Target, a Peptostreptococcaceae glycosyltransferase (possibly a single domain): MLLSIVMMVKNEENILEKTLKSLSALRNSIESELIIVDTGSTDNTIRIAKQYTEKVYFHNWNDDFSSMRNISISYAKGEWLLILDADEVLIDYSNIIKFFESGLNKKFNSASVRLKNLYSFDKQLYGYCSV

Starting minibinder, 90 residues: QYYLILLFRKEPKGKGGLIEIDVDGDDEDGIRTIVDDDDDFSDEEIRRRIEELFRGAKQSRRSLLERYTSAFLNTLSPRVRRLLLEFLRQ

In silico complex, binder last:
Amino acid sequence: MLLSIVMMVKNEENILEKTLKSLSALRNSIESELIIVDTGSTDNTIRIAKQYTEKVYFHNWNDDFSSMRNISISYAKGEWLLILDADEVLIDYSNIIKFFESGLNKKFNSASVRLKNLYSFDKQLYGYCSV
Amino acid sequence: QYYLILLFRKEPKGKGGLIEIDVDGDDEDGIRTIVDDDDDFSDEEIRRRIEELFRGAKQSRRSLLERYTSAFLNTLSPRVRRLLLEFLRQ
């Protein structure tokens, strides 16, 4: 397992599927797992998440981002971790794939990934466009 | 402007550094080194490179600090970790 994609979610039914679909190119190119930790959803978030991975876990939000993030990471078996929020849609993963294909992942321990023009969650867009 | 997300090794190995991956950038400009632990940079130069990395980021420093977990920070050398936290806590 090369890559674990780790995501914490809460009440993201309007964007989550779009974000998860956007990962297909990356997940088809890199040996990976998707781990979703639900922190207290009351909408369709969990049902949507289970359509994309078996690795859906539940942990109540404890008001400590660092603690919650570390709990979510504890499920990961991948050598590398990609930490995504439910609304962080990446349209083009080619430079992440290039990072692994070039062997830079063997030289470095960490990368900051820069998203310029977000296909990211825009609550306003989905709220306005939902039927 | 842009958002920053994290990609890091769960169990750090050897020396490292910090690299920037620009998902929206051109192929030749898509990956660059921010800090290489083999380089002999001063603290001031590392601070400048950290500042450059976060220039234009849409997230607040508080939001970025919340995203920077102990797991990620442990992938950085103690020196780079200290300088990064110094920047984010301003």

The site centred on two target strands, Trp80–Leu84 and Ser110–Leu115. The binder's first strand paired with both, and its second ran along the latter, near target Ile96 and Phe99. All structures and outcomes here came from computation, with nothing measured. Every mutation was in the binder, and "the parent" means the best design up to that point.

## Design 1

The D22N+D24N variant was predicted to bind the target better than the starting design. Binder residue 22 kept its contacts with target Asn95 and Arg114. Loop residue 24 had reached only target Lys116 and Asn117; as asparagine it hydrogen-bonded to the backbone of Val89, Ile91, Asp92 and Lys116. Unlike a carboxylate, an amide can donate to backbone carbonyls, which may explain the gain, though neither mutation was tried alone. This became the parent.

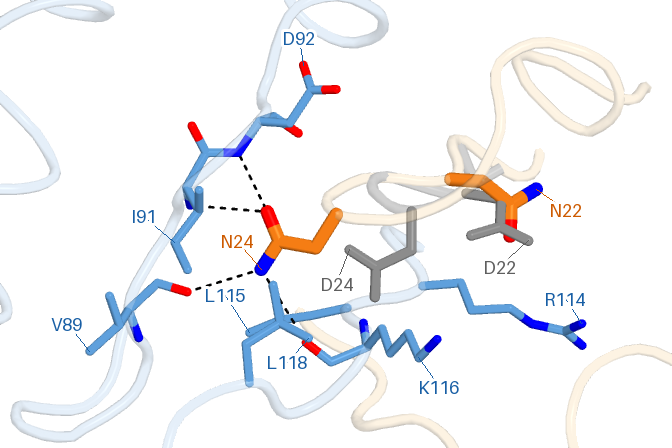
D22N+D24N near target Val89, Ile91, Asp92 and Arg114, with old side chains gray, new ones orange and target residues blue. These views use one predicted model apiece and draw its polar contacts as dashes; the text goes by what most predictions agree on, which may be fewer bonds.

## Design 2

For G16A+E20V+N24D, the computed call was weaker binding. Valine on the binder's second strand still touched target Arg114 but could not keep the glutamate's salt bridge. Binder Asp24 gave up the asparagine's hydrogen bonds, and position 16 stayed peripheral. Either polar loss could have mattered.

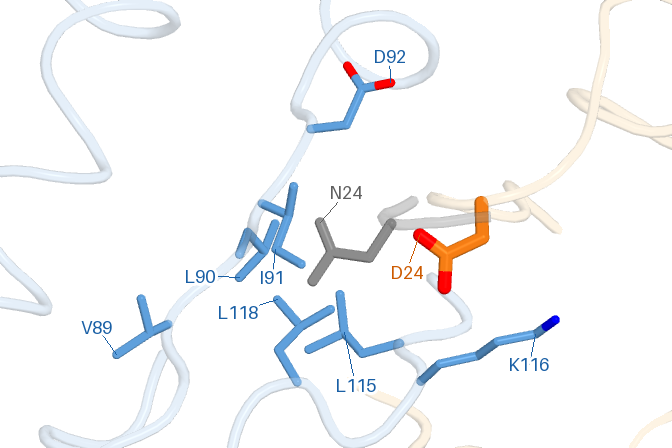
N24D near target Val89, Ile91, Asp92 and Lys116.

## Design 3

In silico, Y2W+K10H+G16W lowered affinity sharply. Binder His10 kept the backbone pairing with target Glu79 but moved a hydrogen bond from Ala76 to Gly78. Neither tryptophan found new partners, and binder Pro12 left target Asn109. These small shifts did not explain so large a drop.

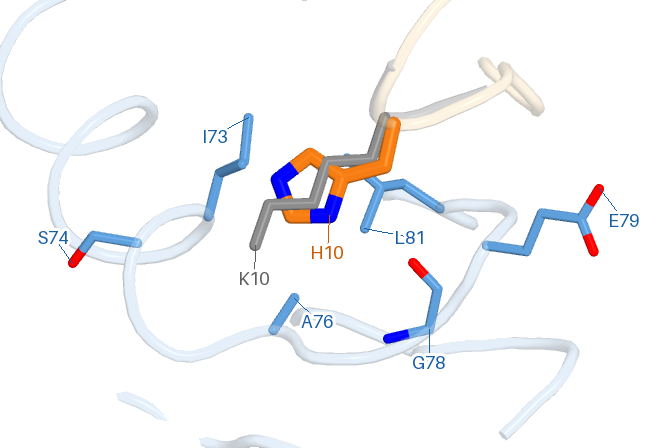
K10H near target Ala76, Gly78, Glu79 and Leu81.

## Design 4

With Q1S+F72L introduced, the predicted verdict was impaired binding. Binder residue 1 only grazed the target either way. In the binder's third helix, Phe72 had rested on target Ser110, which the smaller leucine scarcely reached. Binder Arg9 also lost hydrogen bonds to target Phe108 and Asn109.

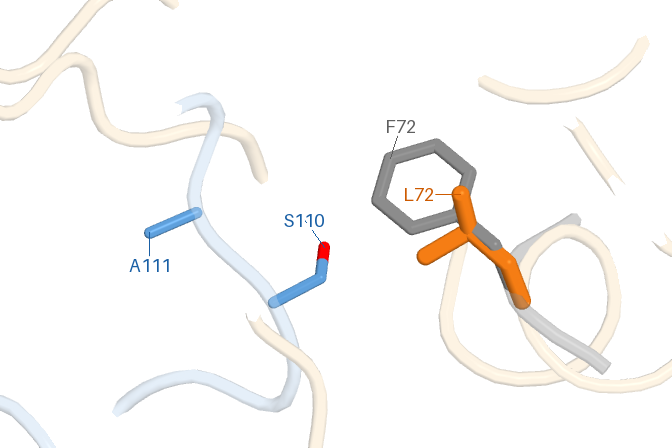
F72L near target Ser110 and Ala111.

## Design 5

Y3F+K10G+G17F was expected to weaken the complex greatly. The binder's first strand loosened, as residues 3 and 5 lost backbone bonds to target Leu115 and Val113. Flexible Gly10 let go of target Ala76, Glu79 and Leu81 almost entirely. Binder Phe17 traded a hydrogen bond to target Ser110 for contact with Lys107 and Phe108. Disrupted strand pairing was a plausible cause.

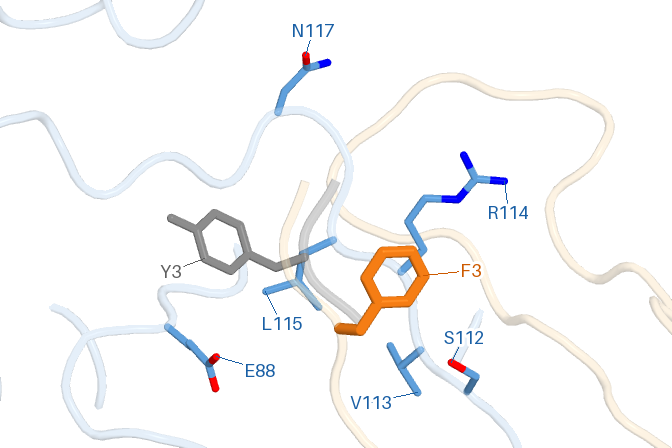
Y3F near target Arg114, Leu115 and Asn117.

## Design 6

The R9L+P12F variant was modelled as a far worse binder than the parent. Arg9, ending the binder's first strand, had formed a salt bridge with target Glu79 and hydrogen bonds to Asn105, Phe108 and Asn109. Leucine kept the packing and backbone pairing but had no polar tip, the likeliest cost. Binder Phe12 lay against target Asn109, as proline had.

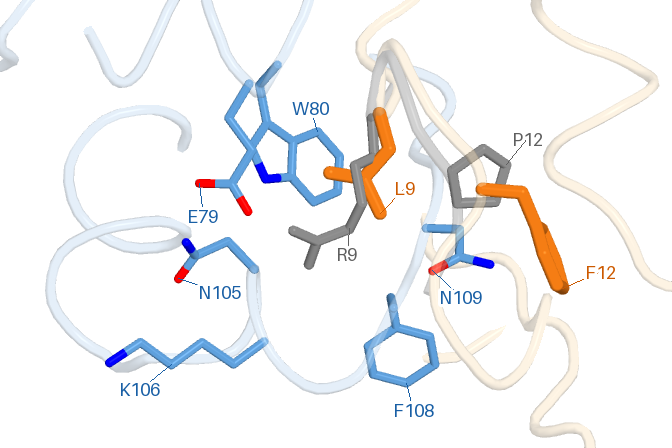
R9L+P12F near target Glu79, Trp80, Asn105 and Asn109.

## Design 7

The prediction for Q1E+L4W+N24D was that binding went down. On the binder's first strand, Trp4 covered target Ser112 and Val113 as well as Arg114, while Glu1 remained marginal. Binder Asp24 again lacked the asparagine's hydrogen bonds, and the extra aromatic surface apparently did not compensate.

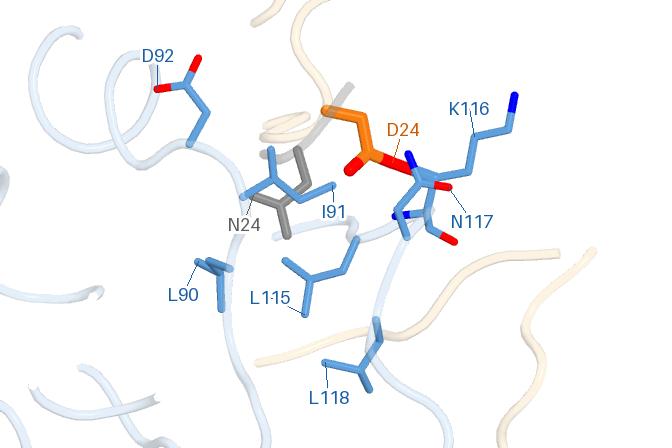
N24D near target Ile91, Asp92, Leu115 and Lys116.

## Design 8

In silico, K13P reduced affinity for the target. The backbone of binder loop residue Lys13 had hydrogen-bonded to target Asn109, and that bond disappeared. Proline lacks an amide hydrogen and restricts loop shape, either of which could account for this isolated mutation's effect.

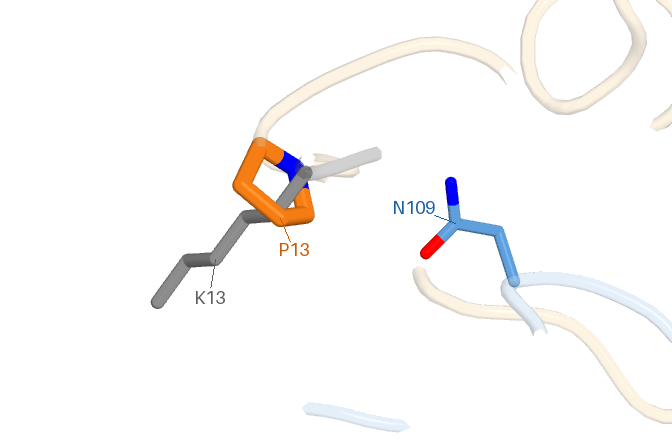
K13P beside target Asn109.

## Design 9

Introducing F8V+I19R+N24H impaired predicted binding. Binder Val8 kept its backbone pairing but lost the ring's packing against target Leu81, Ile83 and Ser110. Binder Arg19 lost the isoleucine's contact with target Phe99 and Ala111, a greasy patch ill suited to a charge. Binder His24 held no stable contact. Any of these could have contributed.

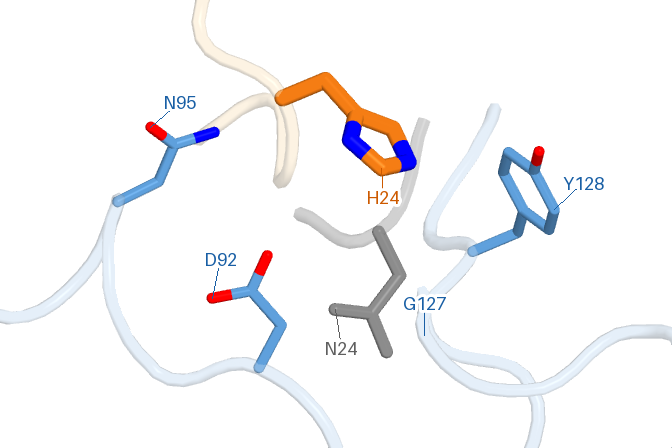
N24H with target Asp92, Asn95, Gly127 and Tyr128, the old binder overlaid on the new pose.

## Design 10

I5F+P12A was expected to weaken the complex. Binder Ile5, on the first strand, had touched target Val113; phenylalanine also reached Leu82, Leu84, Glu88, Leu90 and Leu115. Binder Ala12 largely lost the proline's contact with target Asn109. Either the ring crowded its surroundings or the loop change outweighed it; the pair could not be separated.

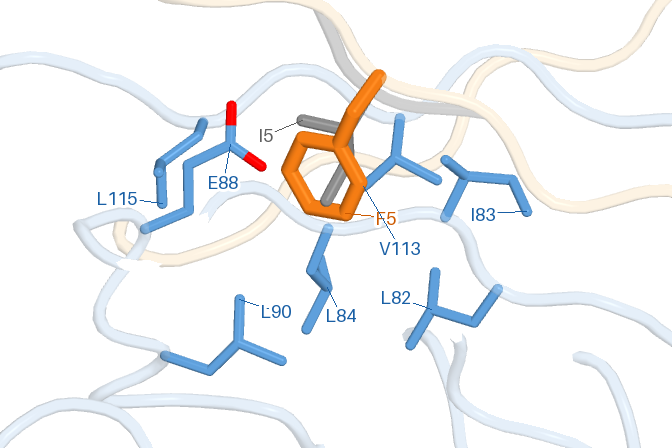
I5F among target Leu82, Leu84, Leu90, Val113 and Leu115.

## Design 11

The P12Q+L76F variant was predicted to bind less well than the parent. Binder Gln12 still met target Asn109, and binder residue 76 only brushed target Ser110 before and after. These contacts explained little, although losing proline's rigidity may have mattered, and binder Asn24 shed some hydrogen bonds.

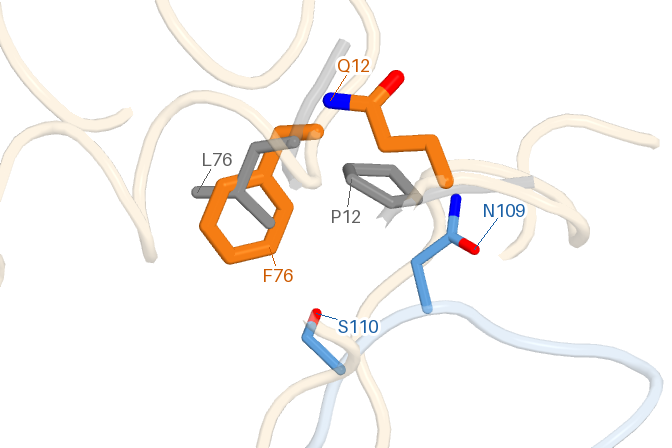
P12Q+L76F near target Asn109 and Ser110.

## Design 12

For L18E+E66D, computed binding was down. On the binder's second strand, Glu18 exchanged the leucine's contact with target Ala111 for one with Ser110 and a hydrogen bond to Ser112. Helical binder Asp66 moved into contact with target Phe65. Burying a charge against the strand may have cost more than the new bond returned.

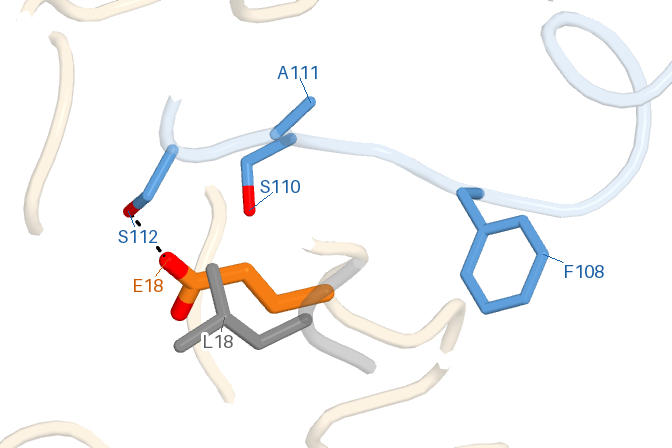
L18E near target Ser110, Ala111 and Ser112.

## Design 13

In silico, K15A+E20R+I31V lowered affinity. Binder Arg20 lost the salt bridge to target Arg114, which would repel it. On the binder's third strand, the shorter Val31 no longer reached target Asn95, Lys98, Phe99 or Leu104. Binder residue 15 had been marginal, so the other two were likelier causes.

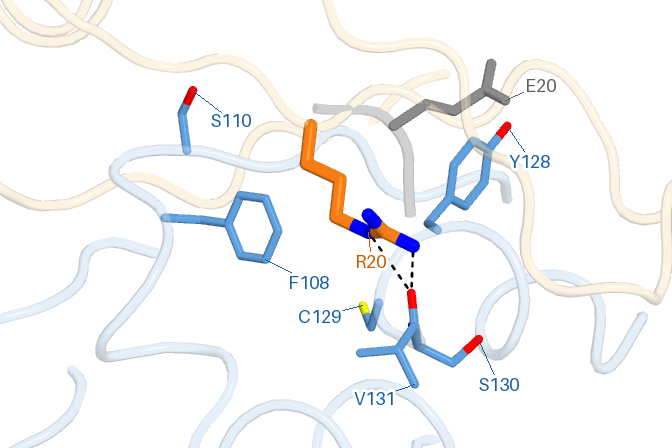
E20R with target Phe108, Ser110 and Tyr128–Val131, the old binder overlaid on the new pose.

## Design 14

With L6P introduced, the predicted verdict was improved binding. Proline often disrupts strands, but binder Pro6 kept the backbone bond to target Ile83, necessarily through its carbonyl, and added packing against that residue. The ring may also have held the strand in a suitable shape. This became the parent.

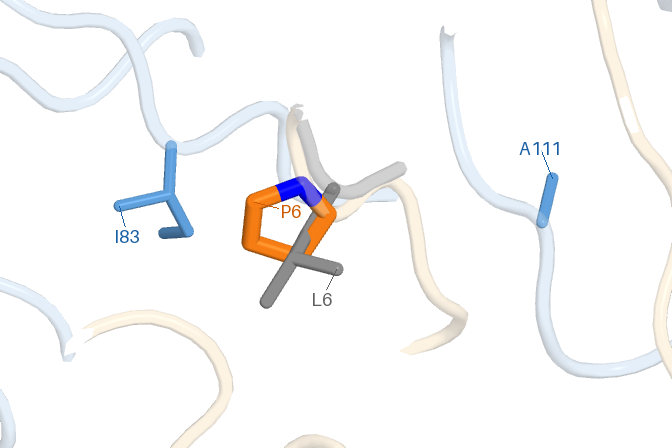
L6P near target Ile83 and Ala111.

## Design 15

P6R+V23T+Y68V was expected to weaken the complex markedly. Binder Arg6 gained salt bridges to target Asp85 and Glu88 but sat near the like-charged Arg69. Binder Thr23 lost the valine's contact with target Val113 and backbone bond to Lys116, while binder Val68 lost the tyrosine's hold on target Ser112. Binder Tyr3 also unpaired from target Leu115. The new charge pairs apparently could not offset these losses.

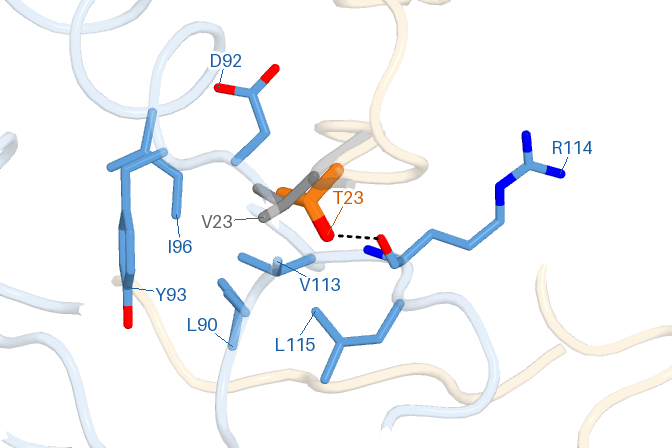
V23T near target Leu90, Ile96, Val113 and Leu115.

## Design 16

The I5A+D37P+T69N variant was predicted to bind better than the parent. Binder Ala5 kept its backbone bond to target Val113 but gave up packing on Leu84, Glu88, Val113 and Leu115. Binder Pro37 gained contact with target Phe108, and binder residue 69 stayed against target Arg69. Binder Val23 formed new backbone bonds to target Ile91 and Asp92, perhaps because the smaller residue 5 left room, though no mutation was isolated. All three were kept.

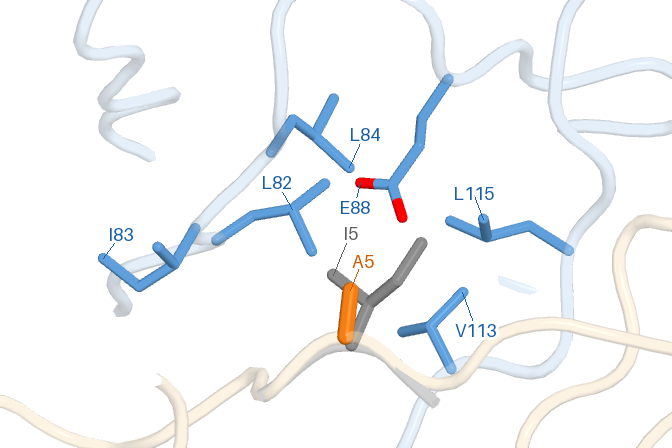
I5A among target Leu82, Leu84, Val113 and Leu115.

## Final design and site preferences

Design 16 was the best overall, carrying I5A+L6P+D22N+D24N+D37P+T69N. Its modelled interface was confident, and its predicted binding far exceeded that of the start.

Final sequence: QYYLAPLFRKEPKGKGGLIEINVNGDDEDGIRTIVDPDDDFSDEEIRRRIEELFRGAKQSRRSLLERYNSAFLNTLSPRVRRLLLEFLRQ

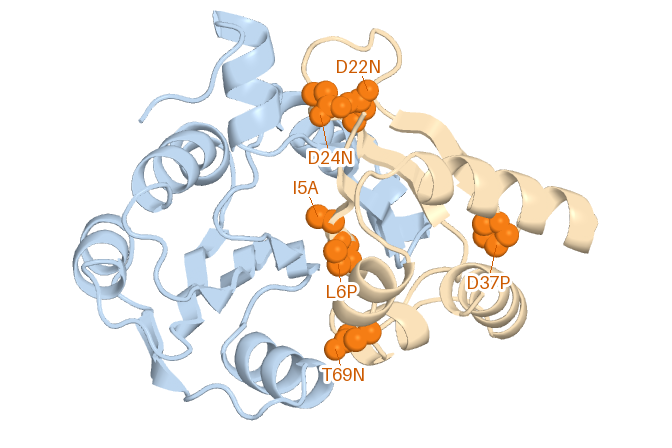
The final complex, with the target pale blue, the binder pale orange and side chains that differ from the start as orange spheres.

The predictions favored intact backbone pairing from binder residues 3–10 and 19–23. Along the first strand they favored proline at 6 against target Ile83, an aromatic at 8 over Leu81 and arginine at 9 facing Glu79, while alanine sufficed at 5. Hydrophobic binder residues 7, 19, 21 and 31 covered the patch around target Phe99. The preferred polar groups were an acid at binder position 20 for target Arg114 and a neutral amide at 24 by target Lys116.

Mutations to avoid, on these predictions, included proline at binder position 13, charges at 6, 18 or 19, and replacement of binder Lys10 or Pro12. Only L6P and K13P were tested alone, so the other preferences remained inferences. Designs that added bulk or salt bridges at the expense of existing contacts were not favored.